Interviewer: The target is a DUF464-containing protein from Allobaculum stercoricanis.

Target sequence: MIRIKVQTKESEIDTIEISGHAMSGPYGQDLVCAGVSAIALSSLNAMDELYPNCCEMSASQNKILIKVVKNSRSVQDVLNFLCTQLDMMMRSYPDHIQLDKR

Starting minibinder: SNEVINLNSKEGLRLVAKRVLKEVLRLLREAVELKDEKAKEIALGIIETLASLAATKEERKEIYEAYDKVAEKAEKGENVDEAIKEFNKLLN

The predicted pose of the binder on its target:
Amino acid sequence: MIRIKVQTKESEIDTIEISGHAMSGPYGQDLVCAGVSAIALSSLNAMDELYPNCCEMSASQNKILIKVVKNSRSVQDVLNFLCTQLDMMMRSYPDHIQLDKR
Amino acid sequence: SNEVINLNSKEGLRLVAKRVLKEVLRLLREAVELKDEKAKEIALGIIETLASLAATKEERKEIYEAYDKVAEKAEKGENVDEAIKEFNKLLN
């Protein structure tokens, strides 16, 4: 199960955490994990190029973390775009992805 | 492992992309062996995306040529083991 946790602060995105994307699960789960990883990594690459120094971005073994450090309307639009892409994947693979926005 | 990789750096991003890419190449081999055509197409698309993230400007031609060789054999249903082995050498 891939877990995507979106934490908000005053109704704006503060953190996005993507976990459980390790490639050690069942065959079908591993493919969905790979797809989420590709979207996340591609999006983070684009965001860092367009809006440098606005988000801290890191990976650990089973986790990708995005933390807003310099907020703006543009950063929020891009983060909401990413969340929409992840939500669309959850709708396509509801048995593999859980999204929790708080 | 408690390793934390900085994705704000291009080196960190490429490192993570290369690690995921190695795992998706394994999944592609399994999809070819199982004759799972949908999984093959999904895996190939993911490999192509990750290859573009993983490659420096200097590595791009060689990595894309390795992708093309793997994709050609996978699409033909041929054994991909040697092509994947050669691709993995570029990801170290």

Designer: All structures and binding changes here are computed predictions, unconfirmed by measurement.

Interviewer: The starting design is our reference. Its Lys10 hydrogen-bonds to target Asn45, and its Leu53 rests against target Leu41, Ser42 and Asn45. Any binding benefit from K10L with L53Y?

Designer: None. The pair is a large predicted liability. Tyr53 hydrogen-bonds to target Ser42 but leaves Leu41, while Leu10 only grazes target Asn45. The new bond probably cannot repay the lost bond and nonpolar contact.

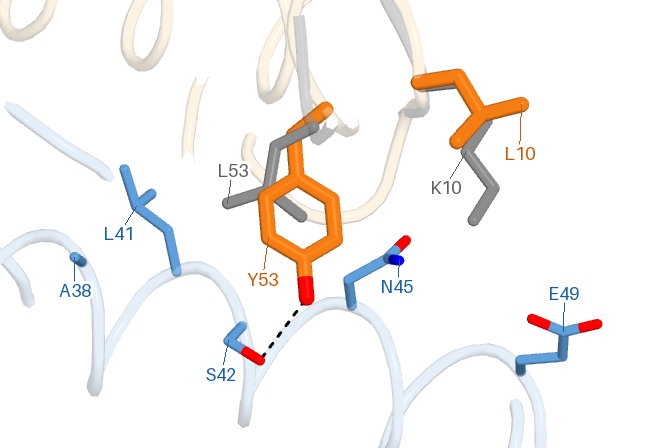
K10L and L53Y near target Leu41, Ser42 and Asn45, with old side chains gray, new ones orange and target residues blue. Throughout, dashed lines are the polar contacts of just the one model drawn; only those that persist from model to model count as bonds in the text.

Interviewer: Is I5S with K10E a downgrade? Ile5 pairs backbone to backbone with target Ala59, and Lys10 has that bond to target Asn45.

Designer: Yes, a large predicted downgrade. The binder gets no reliable placement, so contacts cannot explain it. Glu10 might be repelled by the target's nearby Asp48 and Glu49.

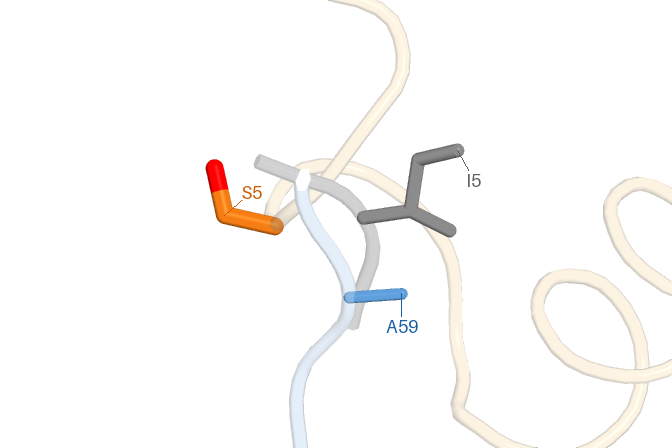
I5S by target Ala59, with the variant laid onto the reference pose.

Interviewer: In the binder's first helix, Leu13 contacts target Leu41 and Asn45, and Ala17 grazes that leucine. L13Y with A17V: keep or toss?

Designer: Toss; predicted binding worsens. Both new residues contact target Leu41, and Tyr13 bonds to its backbone, but the binder loses its Asn45 bond and its packing against Ser37 and Gly35. The added bulk may shift the helices.

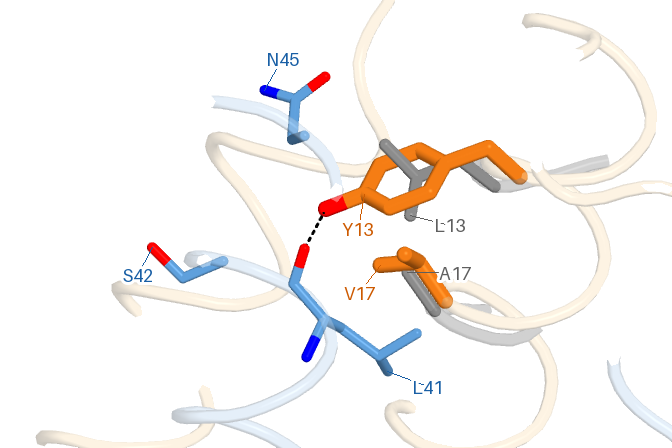
L13Y and A17V near target Leu41, Ser42 and Asn45.

Interviewer: What happens if we go with E3S and V24R? Glu3 brushes target Ala59, Ser60 and Gln61, while Val24 skims target Met23 and Ala34.

Designer: Modelled binding gets much weaker. Ser3 stays peripheral, and Arg24 forms a salt bridge with target Asp30 and presses against Ala34. However, binder Val20 leaves target Ser37, suggesting that arginine is hard to accommodate here.

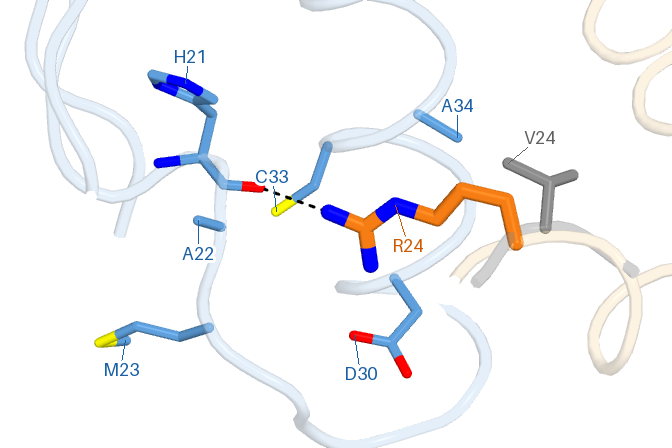
V24R near target Met23, Asp30 and Ala34.

Interviewer: Binder Asn8 hydrogen-bonds to target Asp48 and the backbones of Cys55 and Met57. Ala43 just reaches target Leu31. Sort N8I with A43S: stronger, weaker or no change?

Designer: A weaker binder, by prediction. Ile8 lies against target Glu56 and Met57, but its hydrocarbon side chain cannot make those hydrogen bonds, which is the likely cost. Ser43 still only grazes target Leu31.

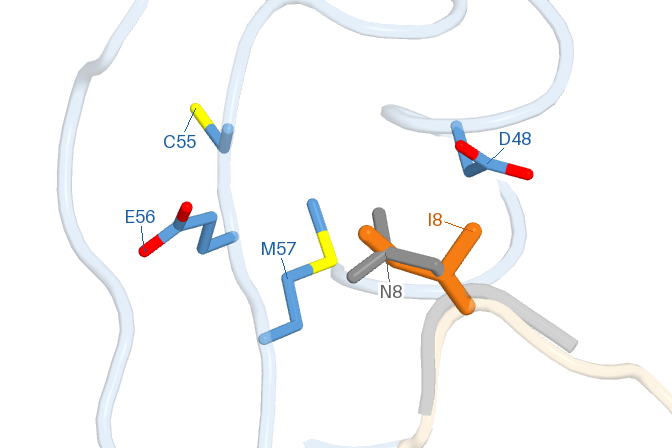
N8I near target Asp48, Cys55, Glu56 and Met57.

Interviewer: Any benefit from L7A with E23D? Leu7, in the binder's opening loop, covers target Leu41, Met57, Ser58 and Ala59 and pairs with Met57's backbone. Glu23 contacts target Met23.

Designer: None; it is a predicted liability. Asp23 holds target Met23 and adds a bond to Gln61. Ala7 keeps the backbone pairing but no longer reaches target Leu41 or Ala59, and binder Asn8 loses target Asp48. The smaller side chain probably anchors the loop less well.

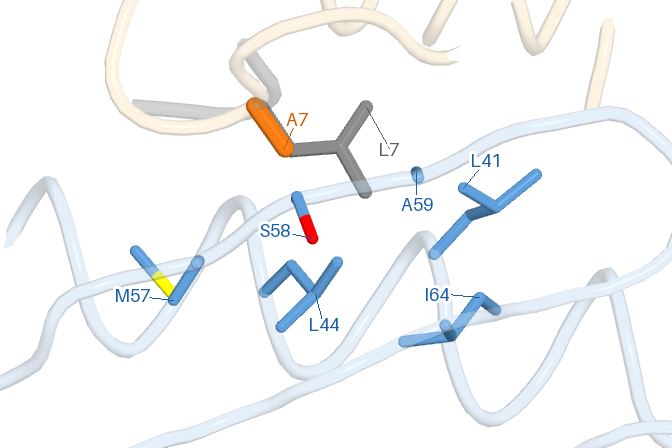
L7A near target Leu41, Met57, Ser58 and Ala59.

Interviewer: Is L7A a downgrade when paired with V16T instead? Val16 sits against target Leu41.

Designer: Yes, a large one in the predictions. Thr16 contacts target Leu41 and Ala59, but Ala7 has no lasting contact, and the bonds to target Ala59, Asp48 and Asn45 disappear. The loop seems to loosen from the target's strand.

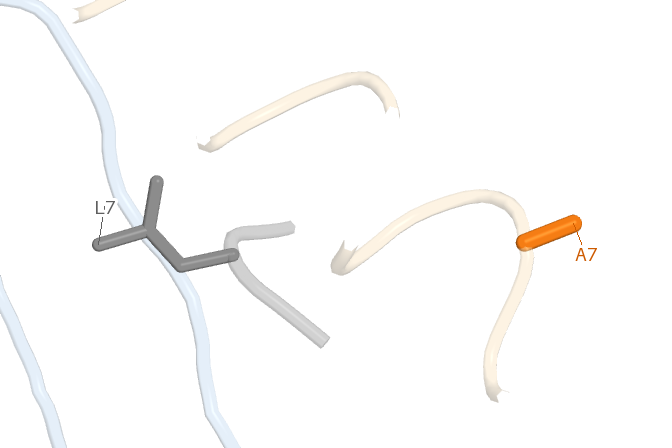
L7A, with the old binder laid onto the new pose.

Interviewer: In the second helix, Leu50 covers target Ala38, and Leu53 meets target Leu41, Ser42 and Asn45. L50A with L53Y: keep or toss?

Designer: Toss; computed binding worsens sharply, with no dependable bound arrangement to inspect. Both trials containing L53Y fare badly, which suggests leucine fits better, though neither isolates that swap.

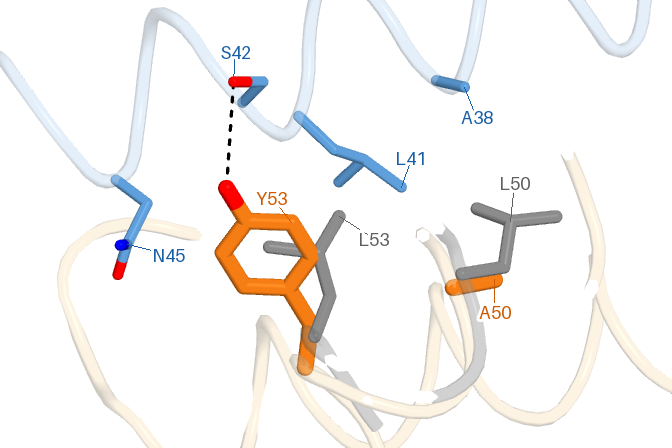
L50A and L53Y near target Ala38, Leu41, Ser42 and Asn45.

Interviewer: What happens with A31I and L50D? Binder Ala31's backbone hydrogen-bonds to target Tyr27, and Leu50 again starts on target Ala38.

Designer: Binding is expected to get much weaker, and the placement is again too uncertain to read. Burying aspartate's charge against a nonpolar alanine could be costly, as could extra bulk at binder position 31.

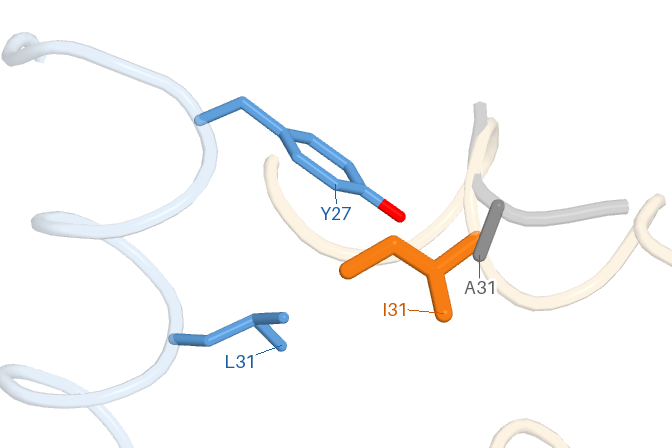
A31I near target Tyr27 and Leu31, with the variant laid onto the reference pose.

Interviewer: Val24 skims target Met23 and Ala34, and Glu30 leans on target Tyr27. Which bin for V24T with E30N: stronger, weaker or unchanged?

Designer: A stronger predicted binder, so both swaps enter the reference. Asn30 stays on target Tyr27, Thr24 grazes target Ala34, and Asn8 loses its bond to target Asp48. These contacts do not explain the gain. Removing a negative charge in the region of the target's Asp30 may help.

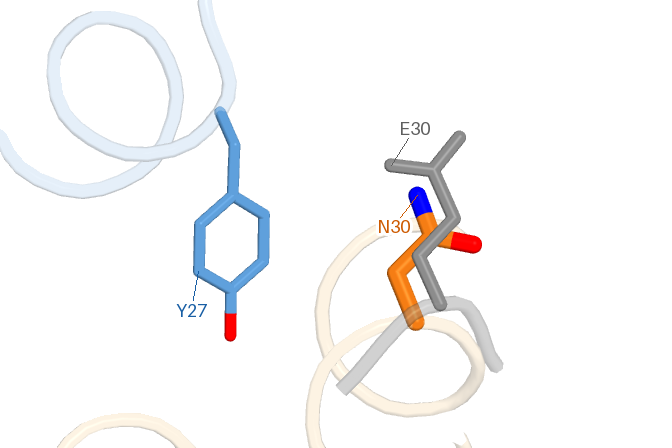
E30N beside target Tyr27.

Interviewer: Any benefit from adding K18R and E23K? Lys18 has no stable partner on the target, and Glu23 rests on target Met23.

Designer: Yes, a predicted benefit, and both are carried forward. Lys23 keeps target Met23 and hydrogen-bonds to Ala22's backbone, while Asn8 regains target Asp48. Unlike glutamate, lysine can donate a hydrogen bond to a backbone carbonyl, a plausible advantage. Arg18 stays off the interface, though it could contribute indirectly.

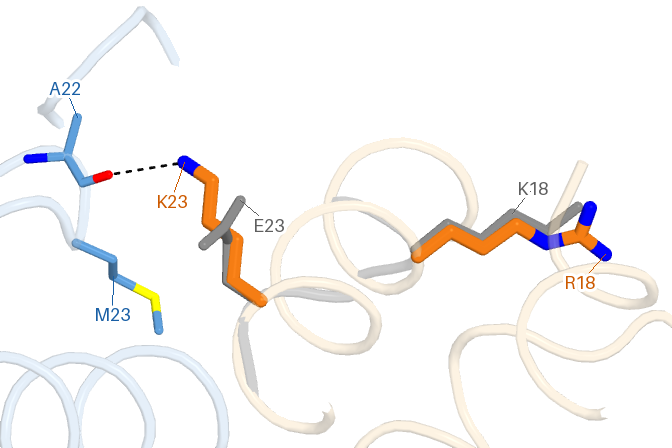
E23K and K18R, shown with target Ala22 and Met23.

Interviewer: Is N30K with I46F a downgrade from this reference? Asn30 contacts target Tyr27, and Ile46 covers target Ala34 and Gly35.

Designer: No, essentially a lateral move in the predictions, so the reference stays. Both new side chains keep the same partners, while gains and losses elsewhere may cancel. The patch formed by these small target residues apparently tolerates a larger nonpolar group.

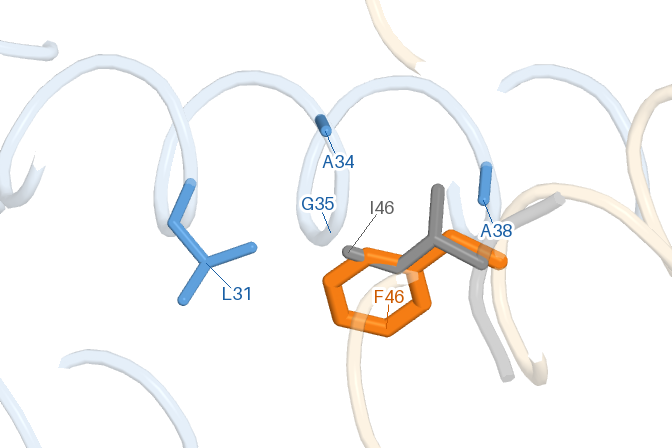
I46F near target Leu31, Ala34, Gly35 and Ala38.

Interviewer: Ala17 brushes target Leu41, and Thr49 lightly meets target Ala38 and Ser42. A17N with T49Q: keep or toss?

Designer: Toss; modelled binding worsens. Gln49 settles on target Ala38 and bonds to Ser42, but the bonds from Asn8 to target Asp48 and Lys23 to target Ala22 go. Asn17 also puts a polar group beside the target's oily Leu41, which may be unfavorable.

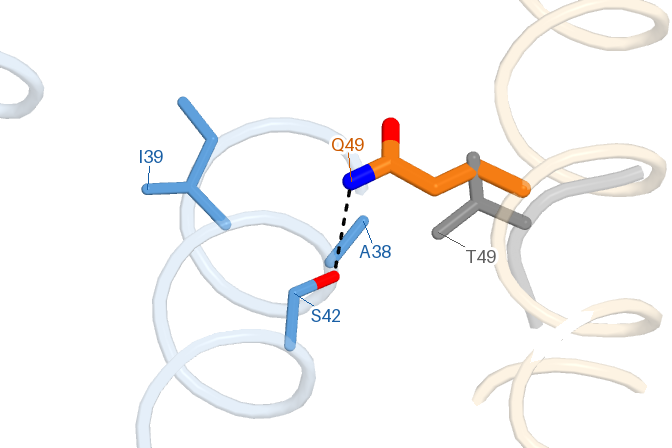
T49Q near target Ala38, Ile39 and Ser42.

Interviewer: What happens with V16A and T24V? Val16 contacts target Leu41, and Thr24 skims target Met23 and Ala34.

Designer: Predicted binding gets weaker. Ala16 still reaches target Leu41 and Val24 grazes target Ala34, but Lys23 loses its bond to target Ala22. Either reduced nonpolar bulk at 16 or undoing the earlier threonine swap could be responsible.

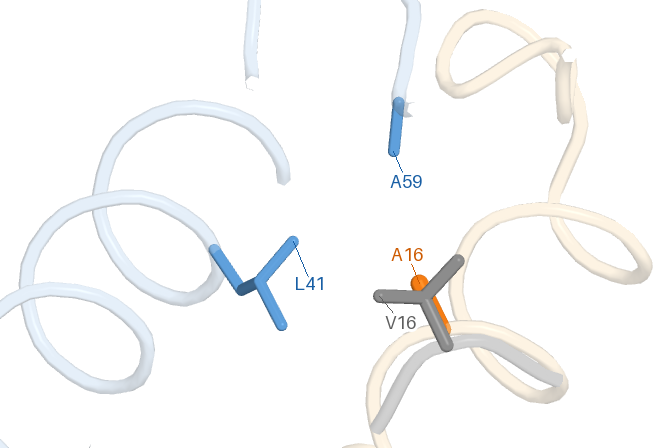
V16A near target Leu41 and Ala59.

Interviewer: Ile5 pairs with the backbone of target Ala59, and Ala31 now only brushes target Tyr27. Sort I5V with A31K: stronger, weaker or no change?

Designer: A much weaker binder, as computed. Val5 preserves the pairing, but Lys31 finds no lasting partner, and binder Asn30 and Ala39 both leave target Tyr27. The bond to target Ala22 goes too. That points toward lysine disturbing this end of the interface, without proving it.

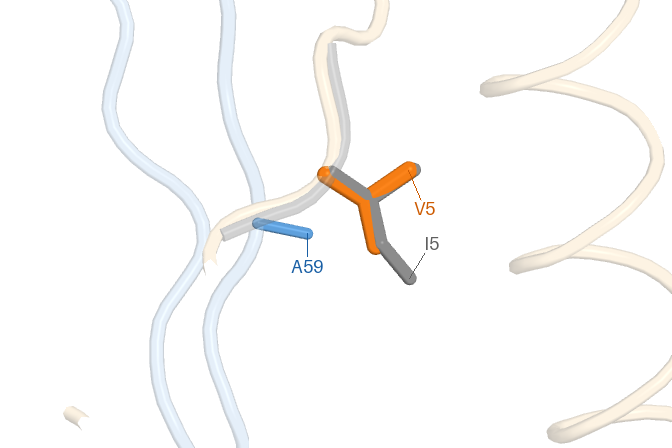
I5V beside target Ala59.

Interviewer: Any benefit from L7T with L13S? Leu7 spans target Leu41 and the strand from Met57 to Ala59, while Leu13 covers target Leu41 and Asn45.

Designer: None; it is a large predicted liability. Thr7 hardly reaches target Met57 and loses the backbone pairing. Ser13 bonds to target Asn45 and contacts Met57, but two small polar residues probably cannot replace the leucines' hydrophobic packing.

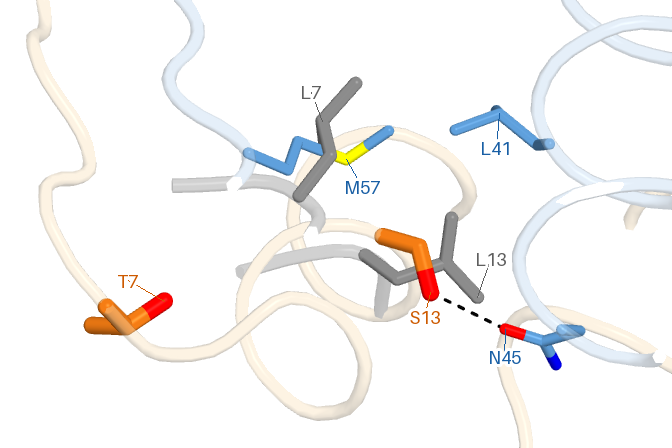
L7T and L13S near target Leu41, Asn45 and Met57, with the old binder laid onto the new pose.

Interviewer: Is L13M with A43L a downgrade? Leu13 has those same contacts, and Ala43 just reaches target Leu31.

Designer: No, a predicted upgrade, and it becomes the reference. Met13 keeps target Leu41 and Asn45 and adds Leu44, while Leu43 settles against target Leu31. Binder Leu27 and Ala31 gain contact with target Tyr27, although Leu7 leaves target Leu41. Flexible methionine and the larger leucine probably fill nonpolar space, but their contributions cannot be separated.

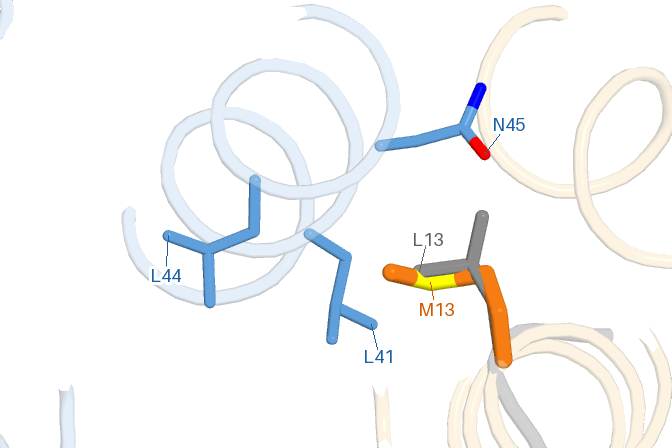
L13M near target Leu41, Leu44 and Asn45.

Interviewer: Which design is best overall?

Designer: That one, carrying L13M, K18R, E23K, V24T, E30N and A43L. It is predicted to bind far better than the start, with a confidently modelled interface.

Final sequence: SNEVINLNSKEGMRLVARRVLKKTLRLLRNAVELKDEKAKEILLGIIETLASLAATKEERKEIYEAYDKVAEKAEKGENVDEAIKEFNKLLN

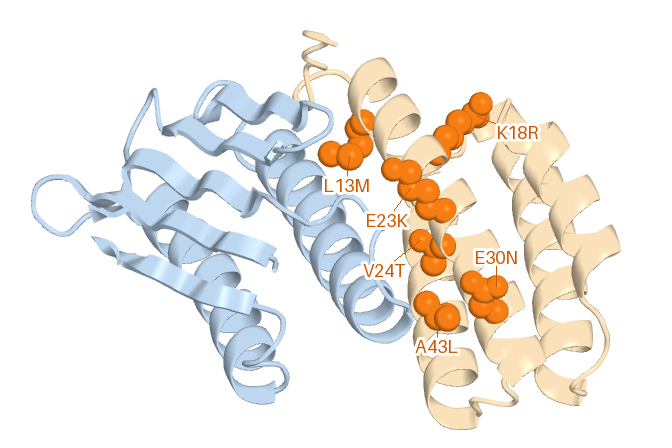
The final complex, with the target pale blue, the binder pale orange and side chains that differ from the start as orange spheres.

Interviewer: What does this target want from a binder?

Designer: Every trial pairs two swaps, so single-position preferences are inferences. The predictions favor a loop whose positions 5 and 7 pair with the backbone of target Ala59 and Met57, supported by leucine at 7 and a hydrogen-bonding asparagine at 8.

Along the helices, they favor nonpolar side chains: Met13, Val16 and Leu53 around target Leu41, Leu27 and Leu43 on target Leu31, and isoleucine or possibly phenylalanine at 46 over target Ala34 and Gly35. Polar residues suit the edge, with Lys23 reaching the backbone of target Ala22, a compact Thr24 next to it, and asparagine or lysine at 30 against target Tyr27.

They disfavor shrinking binder positions 7 and 13, removing the hydrogen bonds at 8, replacing Leu50 with alanine or aspartate, tyrosine at 13 or 53, and bulky residues at 24 or 31. A new hydrogen bond or salt bridge is not enough when the surrounding fit suffers.